Designing a Minibinder Against a PAAR Motif-Containing Protein

A site made largely of loops and a short stretch of strand poses a particular chemical problem. Its exposed backbone groups give up hydrogen bonds to water when a partner covers them, and its nonpolar side chains need neighbors of a suitable shape. Here the site belonged to a PAAR motif-containing protein, and the partner was an 80-residue minibinder. All structures and binding effects described here were inferred by computation rather than observed.

The target sequence was MAFAHRHGDVRNCGATTIVSGQGHVTVDGKLWAVEGDQNSHGGGALITSHAWLTINGRGVIVVGDHAAPDALCPIPPHCDPMAVGFSSLVDVA

The starting binder sequence was SPRVVKMIIDVPTDEPSVITIPLPNGSTVEIIIDPGEGDPYRIRANGDLNDDDLKDIVEVEELESDDDDTLKLRIIIRLP

Predicted complex (target, then binder):
Amino acid sequence: MAFAHRHGDVRNCGATTIVSGQGHVTVDGKLWAVEGDQNSHGGGALITSHAWLTINGRGVIVVGDHAAPDALCPIPPHCDPMAVGFSSLVDVA
Amino acid sequence: SPRVVKMIIDVPTDEPSVITIPLPNGSTVEIIIDPGEGDPYRIRANGDLNDDDLKDIVEVEELESDDDDTLKLRIIIRLP
């Protein structure tokens, strides 16, 4: 199950995702995150596990996708943030 | 082996958007939201697919939306 991670959805580091990589496609009222989207701590650019499904050329983000360190690294878990919040209105299988 | 993608998404009709799905045979399927030029969206395949094959891969249904400037789409993609 690969559910959509969106703007404002929580990561395991306590941050929320700030979607900036696309401004159009929403899932249940929140922008669907794409590769490179950062978090509210700063940094934490998301790394897609689904590069084959893109919105305007950027791979979509699903729950469980990892990210680059955020600005509070080296304090764990900020060095390996992960998408936790999601909507089940999208399942990328 | 078949992989099924299911989406309920909202897209604005005033800005262009493209959702792209590459297929194993090197073809791609594009769902194009193209504001201001007739139909609000279209489905295109680049590569060696005919229209009947495309209809078996991608199913799009427009759902009711309360916002005139937004399309609510249910999309099902069946990948071989």

The binder initially met the target mainly through two strands. The first ran along target D91 and L89 to T26 and H24, while the second lay beside target W52 through N56. Each step made several substitutions in the binder and was compared with the working design, the best one found up to that point.

The first step combined R3V, K6Q, I8V and S17E, and the variant ranked far lower. In the first strand, R3 had rested against target W52, K6 had paired its backbone with target D91, and I8 had both paired with and packed against target L89. In the second, S17 had hydrogen-bonded to target H24. The variant could not be placed reliably on the target, so the responsible substitution was unclear, and the starting design was kept.

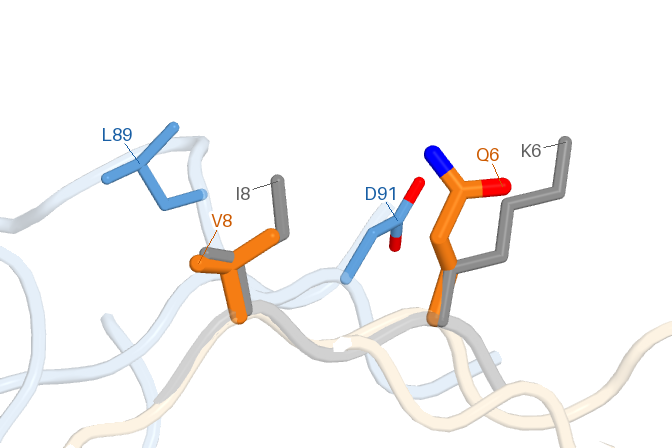
I8V and K6Q are shown near target L89 and D91, with old side chains in gray, new ones in orange and target residues in blue. Each close-up shows one of several predicted models, with close polar atoms joined by dashes; the text counts only contacts that most of the models share.

I19V with T20Y gave a poorer predicted binder and was set aside. Both positions lay in the second strand, where I19 only grazed target L53, T54 and I55, and T20 formed a backbone hydrogen bond with target T54. Tyrosine has the same backbone groups as threonine but a much bulkier side chain, which may have disturbed the pairing. No dependable model of the complex emerged to test that idea.

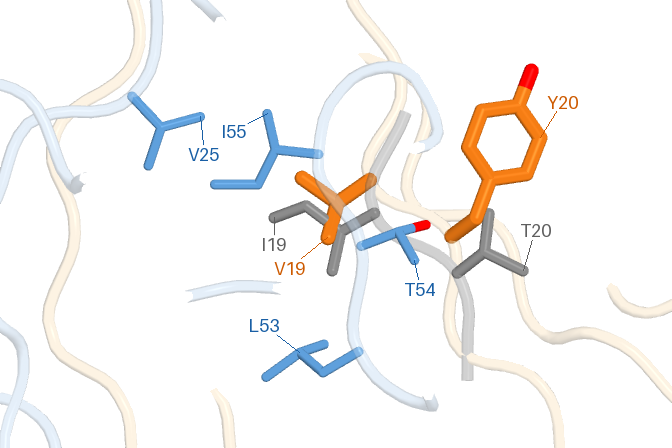
T20Y and I19V are shown with target V25, L53, T54 and I55.

Next came I9L and I19R, which were predicted to diminish binding greatly and were dropped. I9, in the first strand, had packed against target V25. Leucine moves the branch point of that side chain outward, while arginine at position 19 brings a charge toward the nonpolar target residues L53 and I55. Either might have been disruptive, but the binding arrangement was again too uncertain to tell.

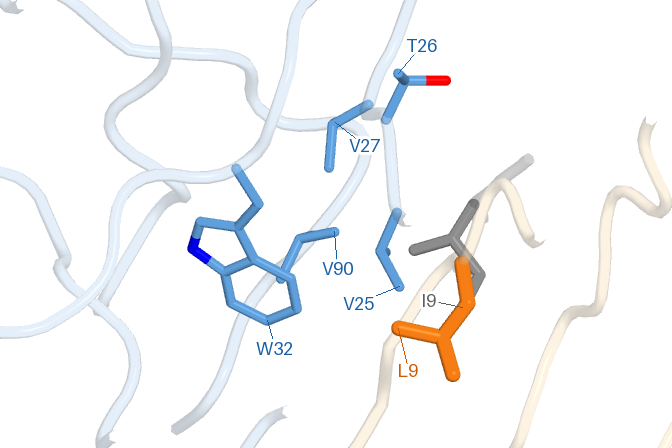
I9L is shown near target V25, T26, V27, W32 and V90, with the variant superimposed on the earlier design's pose.

The pair V4N and P16I ranked far higher and became the working design. V4 had hardly reached target D91 and A93, whereas N4 formed a backbone hydrogen bond with A93, extending the pairing of the first strand. In the loop, I16 kept the backbone bond to target H24 that proline had made. Binder V5 gained packing against target L53 and P22 against target T54, although V18 lost its bonds to target N56 and I21 its packing on target W52. These mixed shifts did not clearly explain so large a gain.

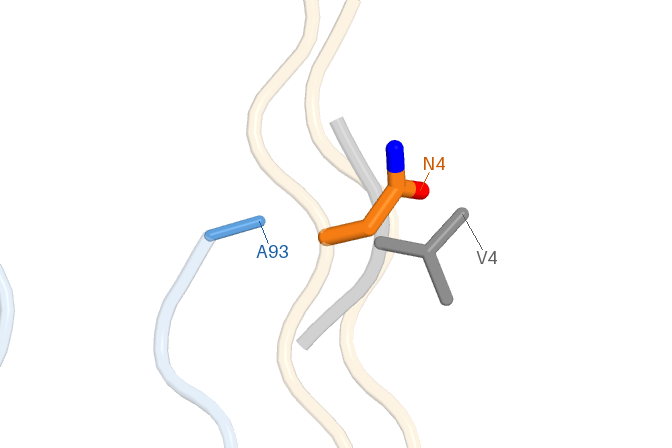
V4N is shown beside target A93.

A set of I8G, V11I, E15I and P22W underperformed badly in silico and was discarded. G8 retained the backbone bond to target L89 but had no side chain to pack against it, and glycine also tends to destabilize strands. I11 largely lost the contact that valine had made with target V25, while I15 still lay against target H24. W22, in the second strand, added a backbone bond to target W52. The weakened packing along the first strand was a plausible cause of the decline.

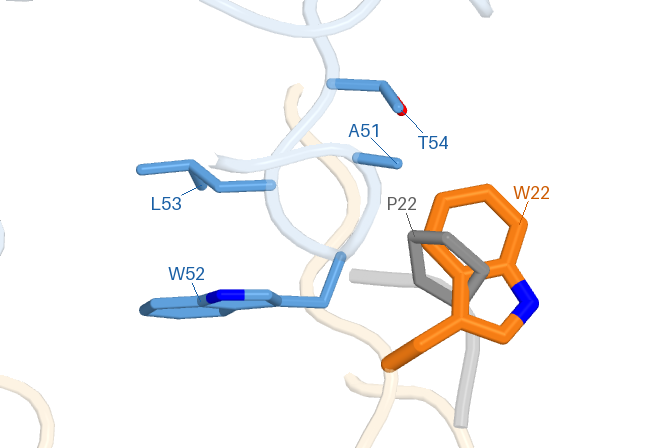
P22W is shown with target A51, W52, L53 and T54.

K6R together with P22R was predicted to boost binding, and both were carried forward. R6 kept the backbone bond to target D91. R22 still packed against target W52 and now also paired with its backbone. Proline has no amide hydrogen to donate, so its removal offered a likely explanation, although K6R could have contributed. Binder V18 recovered its bonds to target N56, and M7 took over from V5 against target L53. The contact of R3 with target W52 and the bond from N4 to target A93 both disappeared, suggesting that neither was essential.

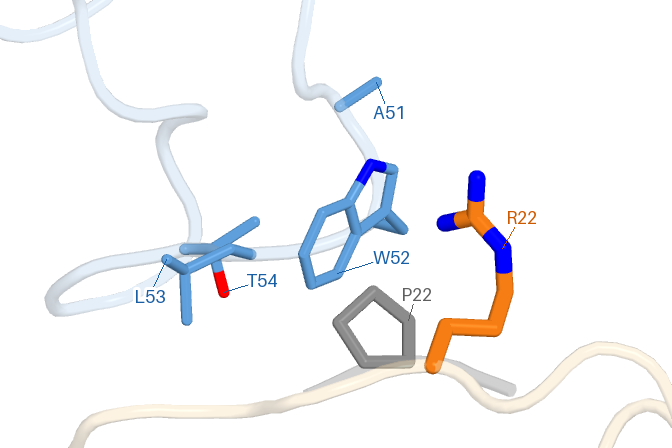
P22R is shown with target A51, W52, L53 and T54.

With I19F and R22H, the ranking stayed about the same, and the working design was retained. The larger ring of F19 reached target V25, W32 and I55, while H22 preserved the contacts with target W52 and added packing and a hydrogen bond at target T54. Binder V18, however, lost its bonds to target N56, and M7 its packing on target L53. The gains and losses may have offset one another.

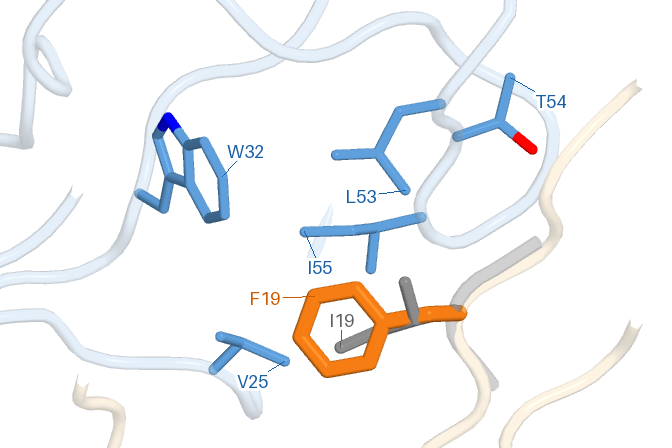
I19F is shown among target V25, W32, L53, T54 and I55.

N4I and R22W made no appreciable difference in silico and were not adopted. I4 remained at the fringe of target D91 and A93, as asparagine had. W22 kept the contacts with target W52 and also packed against target T54. Because tryptophan was tolerated here, the earlier decline involving P22W more probably arose from its accompanying substitutions.

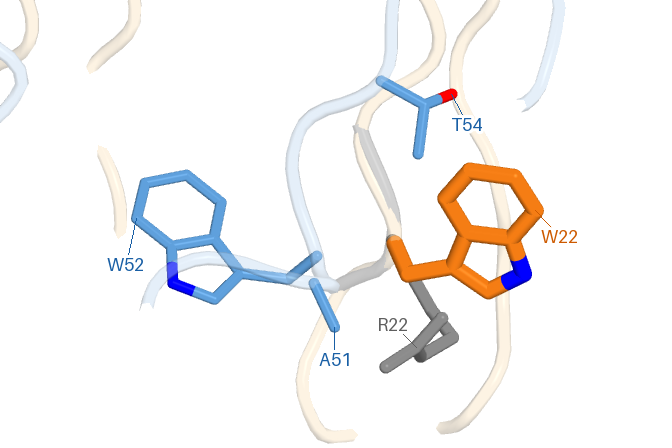
R22W is shown with target A51, W52 and T54.

The combination of D10A and R22Q was an equally good predicted binder, so the working design stood. In the first strand, A10 made the same bonds to target T26 as aspartate had, and Q22 reproduced the contacts with target W52. These hydrogen bonds used the binder's main chain, which probably explained why the charged side chains were dispensable.

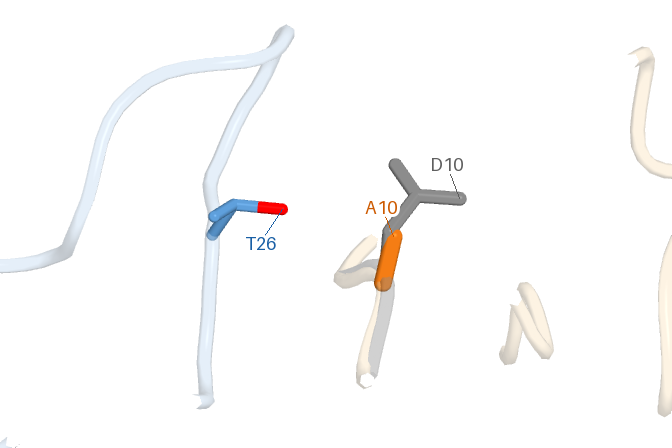
D10A is shown beside target T26.

V18I with R22K ranked level with the working design and did not replace it. I18 held the same backbone bonds to target N56, and K22 the same pairing and packing with target W52. Both substitutions were conservative, exchanging one beta-branched residue for another and one long cation for another.

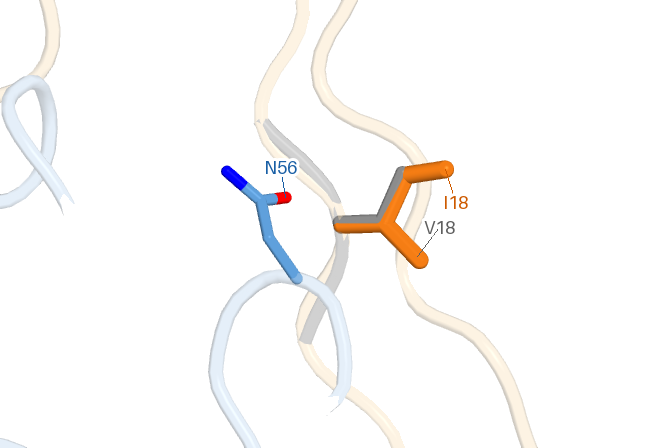
V18I is shown beside target N56.

When D10Y was paired with I19F, the variant ranked lower and was left behind. Y10 still paired its backbone with target T26 but lost a further bond to that residue. F19 packed against target V25 and I55, this time without reaching W32, and binder M7 lost contact with target L53. Since I19F had been tolerated earlier, the bulky tyrosine, or the two rings in combination, may have been at fault.

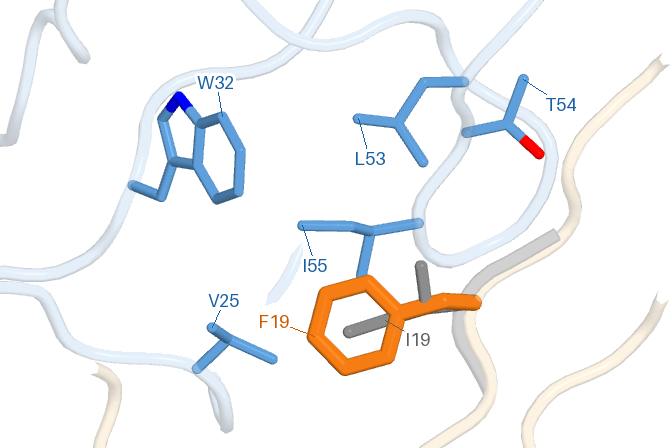
I19F is shown with target V25, W32, L53, T54 and I55.

D10N and S17V left predicted binding essentially unchanged and were not kept. N10 lost the same additional bond to target T26 as tyrosine had, so that loss alone was unlikely to explain the preceding result. S17 had by now only skirted target H24, and V17 packed against it. Binder R6 also gained hydrogen bonds to the backbone of target S88 and L89, without evident benefit.

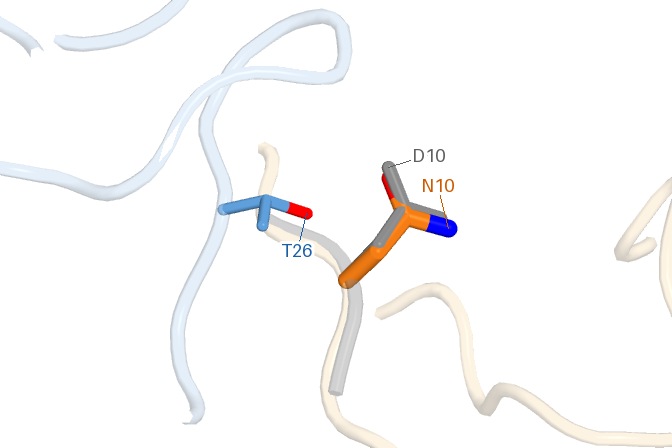
D10N is shown beside target T26.

I9V and R22Q performed about as well in silico as the working design, which remained in place. V9 packed against target V25 and also W32, Q22 behaved as before at target W52, and binder D10 lost its additional bond to target T26. Valine is smaller than isoleucine but shares its nonpolar, beta-branched character, which apparently sufficed here.

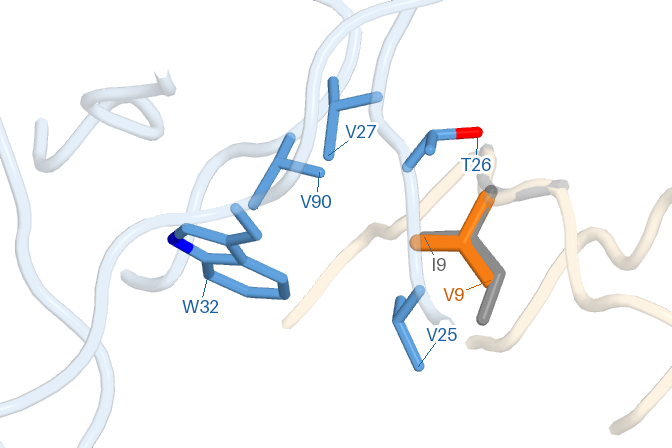
I9V is shown among target V25, T26, V27, W32 and V90.

I9T with I16V produced a much poorer predicted binder and was rejected. T9 still touched target V25 and hydrogen-bonded to the backbone of target T26. V16 lost the backbone bond to target H24, and binder M7 and I8 lost packing against target L53 and L89, respectively, despite some new contacts elsewhere. Threonine resembles valine in shape, so the contrast with I9V suggested a cost for placing a hydroxyl in nonpolar surroundings. A contribution from I16V could not be excluded.

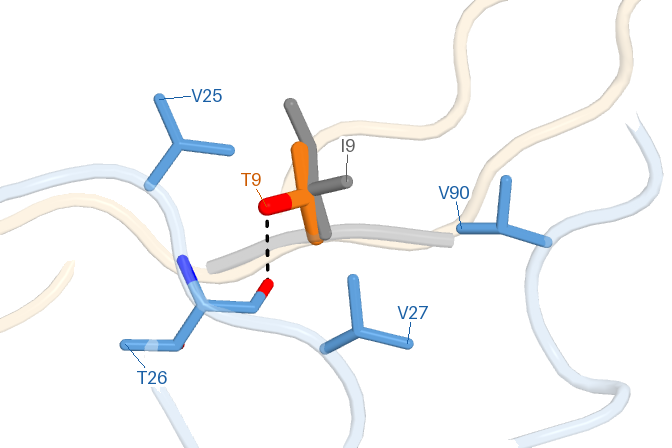
I9T is shown with target V25, T26, V27 and V90.

P12A, E15G, V18I and I21A together outperformed the working design in silico and were adopted. At the end of the first strand, A12 kept proline's packing against target H24 and added a backbone hydrogen bond to it. In the loop, G15 largely withdrew from that histidine while binder D14 gained a hydrogen bond to it. I18 preserved the bonds to target N56, A21 gave up packing against target W52, and binder M7 lost contact with target L53. As at position 22, replacing proline freed an amide for pairing, a plausible source of the gain, though it was not tested alone.

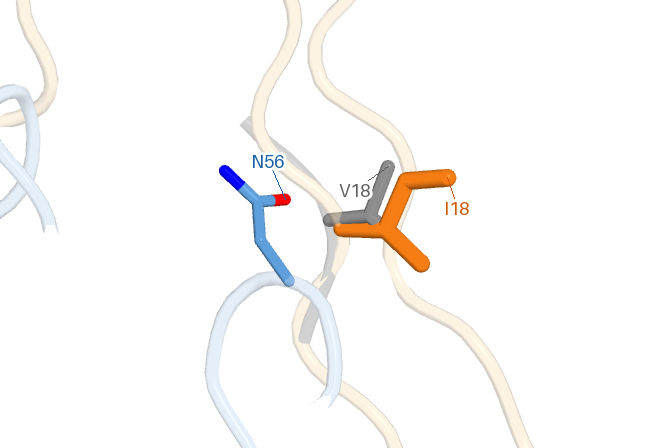
V18I is shown next to target N56.

R3K and T70V had no clear effect on the ranking and were not taken up. K3 lay against target A93 just as arginine had, consistent with their similarly long, flexible side chains. Position 70, in the sixth strand, made no persistent target contact as either threonine or valine.

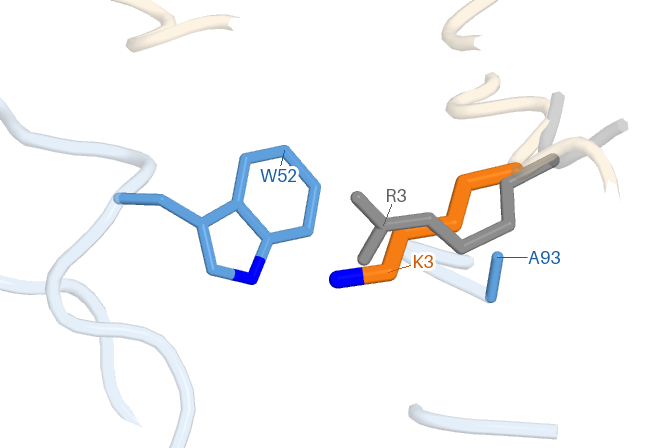
R3K is shown with target W52 and A93.

The best design overall therefore carried V4N, K6R, P12A, E15G, P16I, V18I, I21A and P22R. It ranked far higher than the starting design, and its interface was predicted with confidence.

Its sequence was SPRNVRMIIDVATDGISIITARLPNGSTVEIIIDPGEGDPYRIRANGDLNDDDLKDIVEVEELESDDDDTLKLRIIIRLP

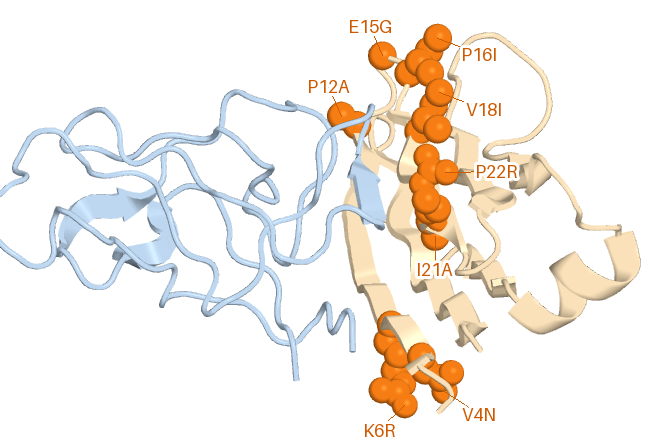
The whole final complex is shown with the target in pale blue, the binder in pale orange and the side chains that differ from the start as orange spheres.

For this target, the predictions favored two binder strands with backbone groups free to pair. Binder positions 6, 8, 10 and 12 bonded to target D91, L89, T26 and H24, and positions 18, 20 and 22 to target N56, T54 and W52. Residues other than proline appeared preferable at 12 and 22. Position 22 accepted charged, polar and aromatic side chains, and position 10 accepted aspartate, asparagine or alanine.

The favored packing was nonpolar, with binder V5 and L79 against target W52, M7 against target W32 and V90, I8 against target L89, and V11 and either isoleucine or valine at position 9 against target V25. Binder D14 supplied a polar partner for target H24. The predictions argued for caution with glycine at 8, leucine or threonine at 9, tyrosine at 10 or 20, and arginine at 19, although each was tried only alongside other substitutions. Extra side-chain contacts alone did not reliably improve predicted binding.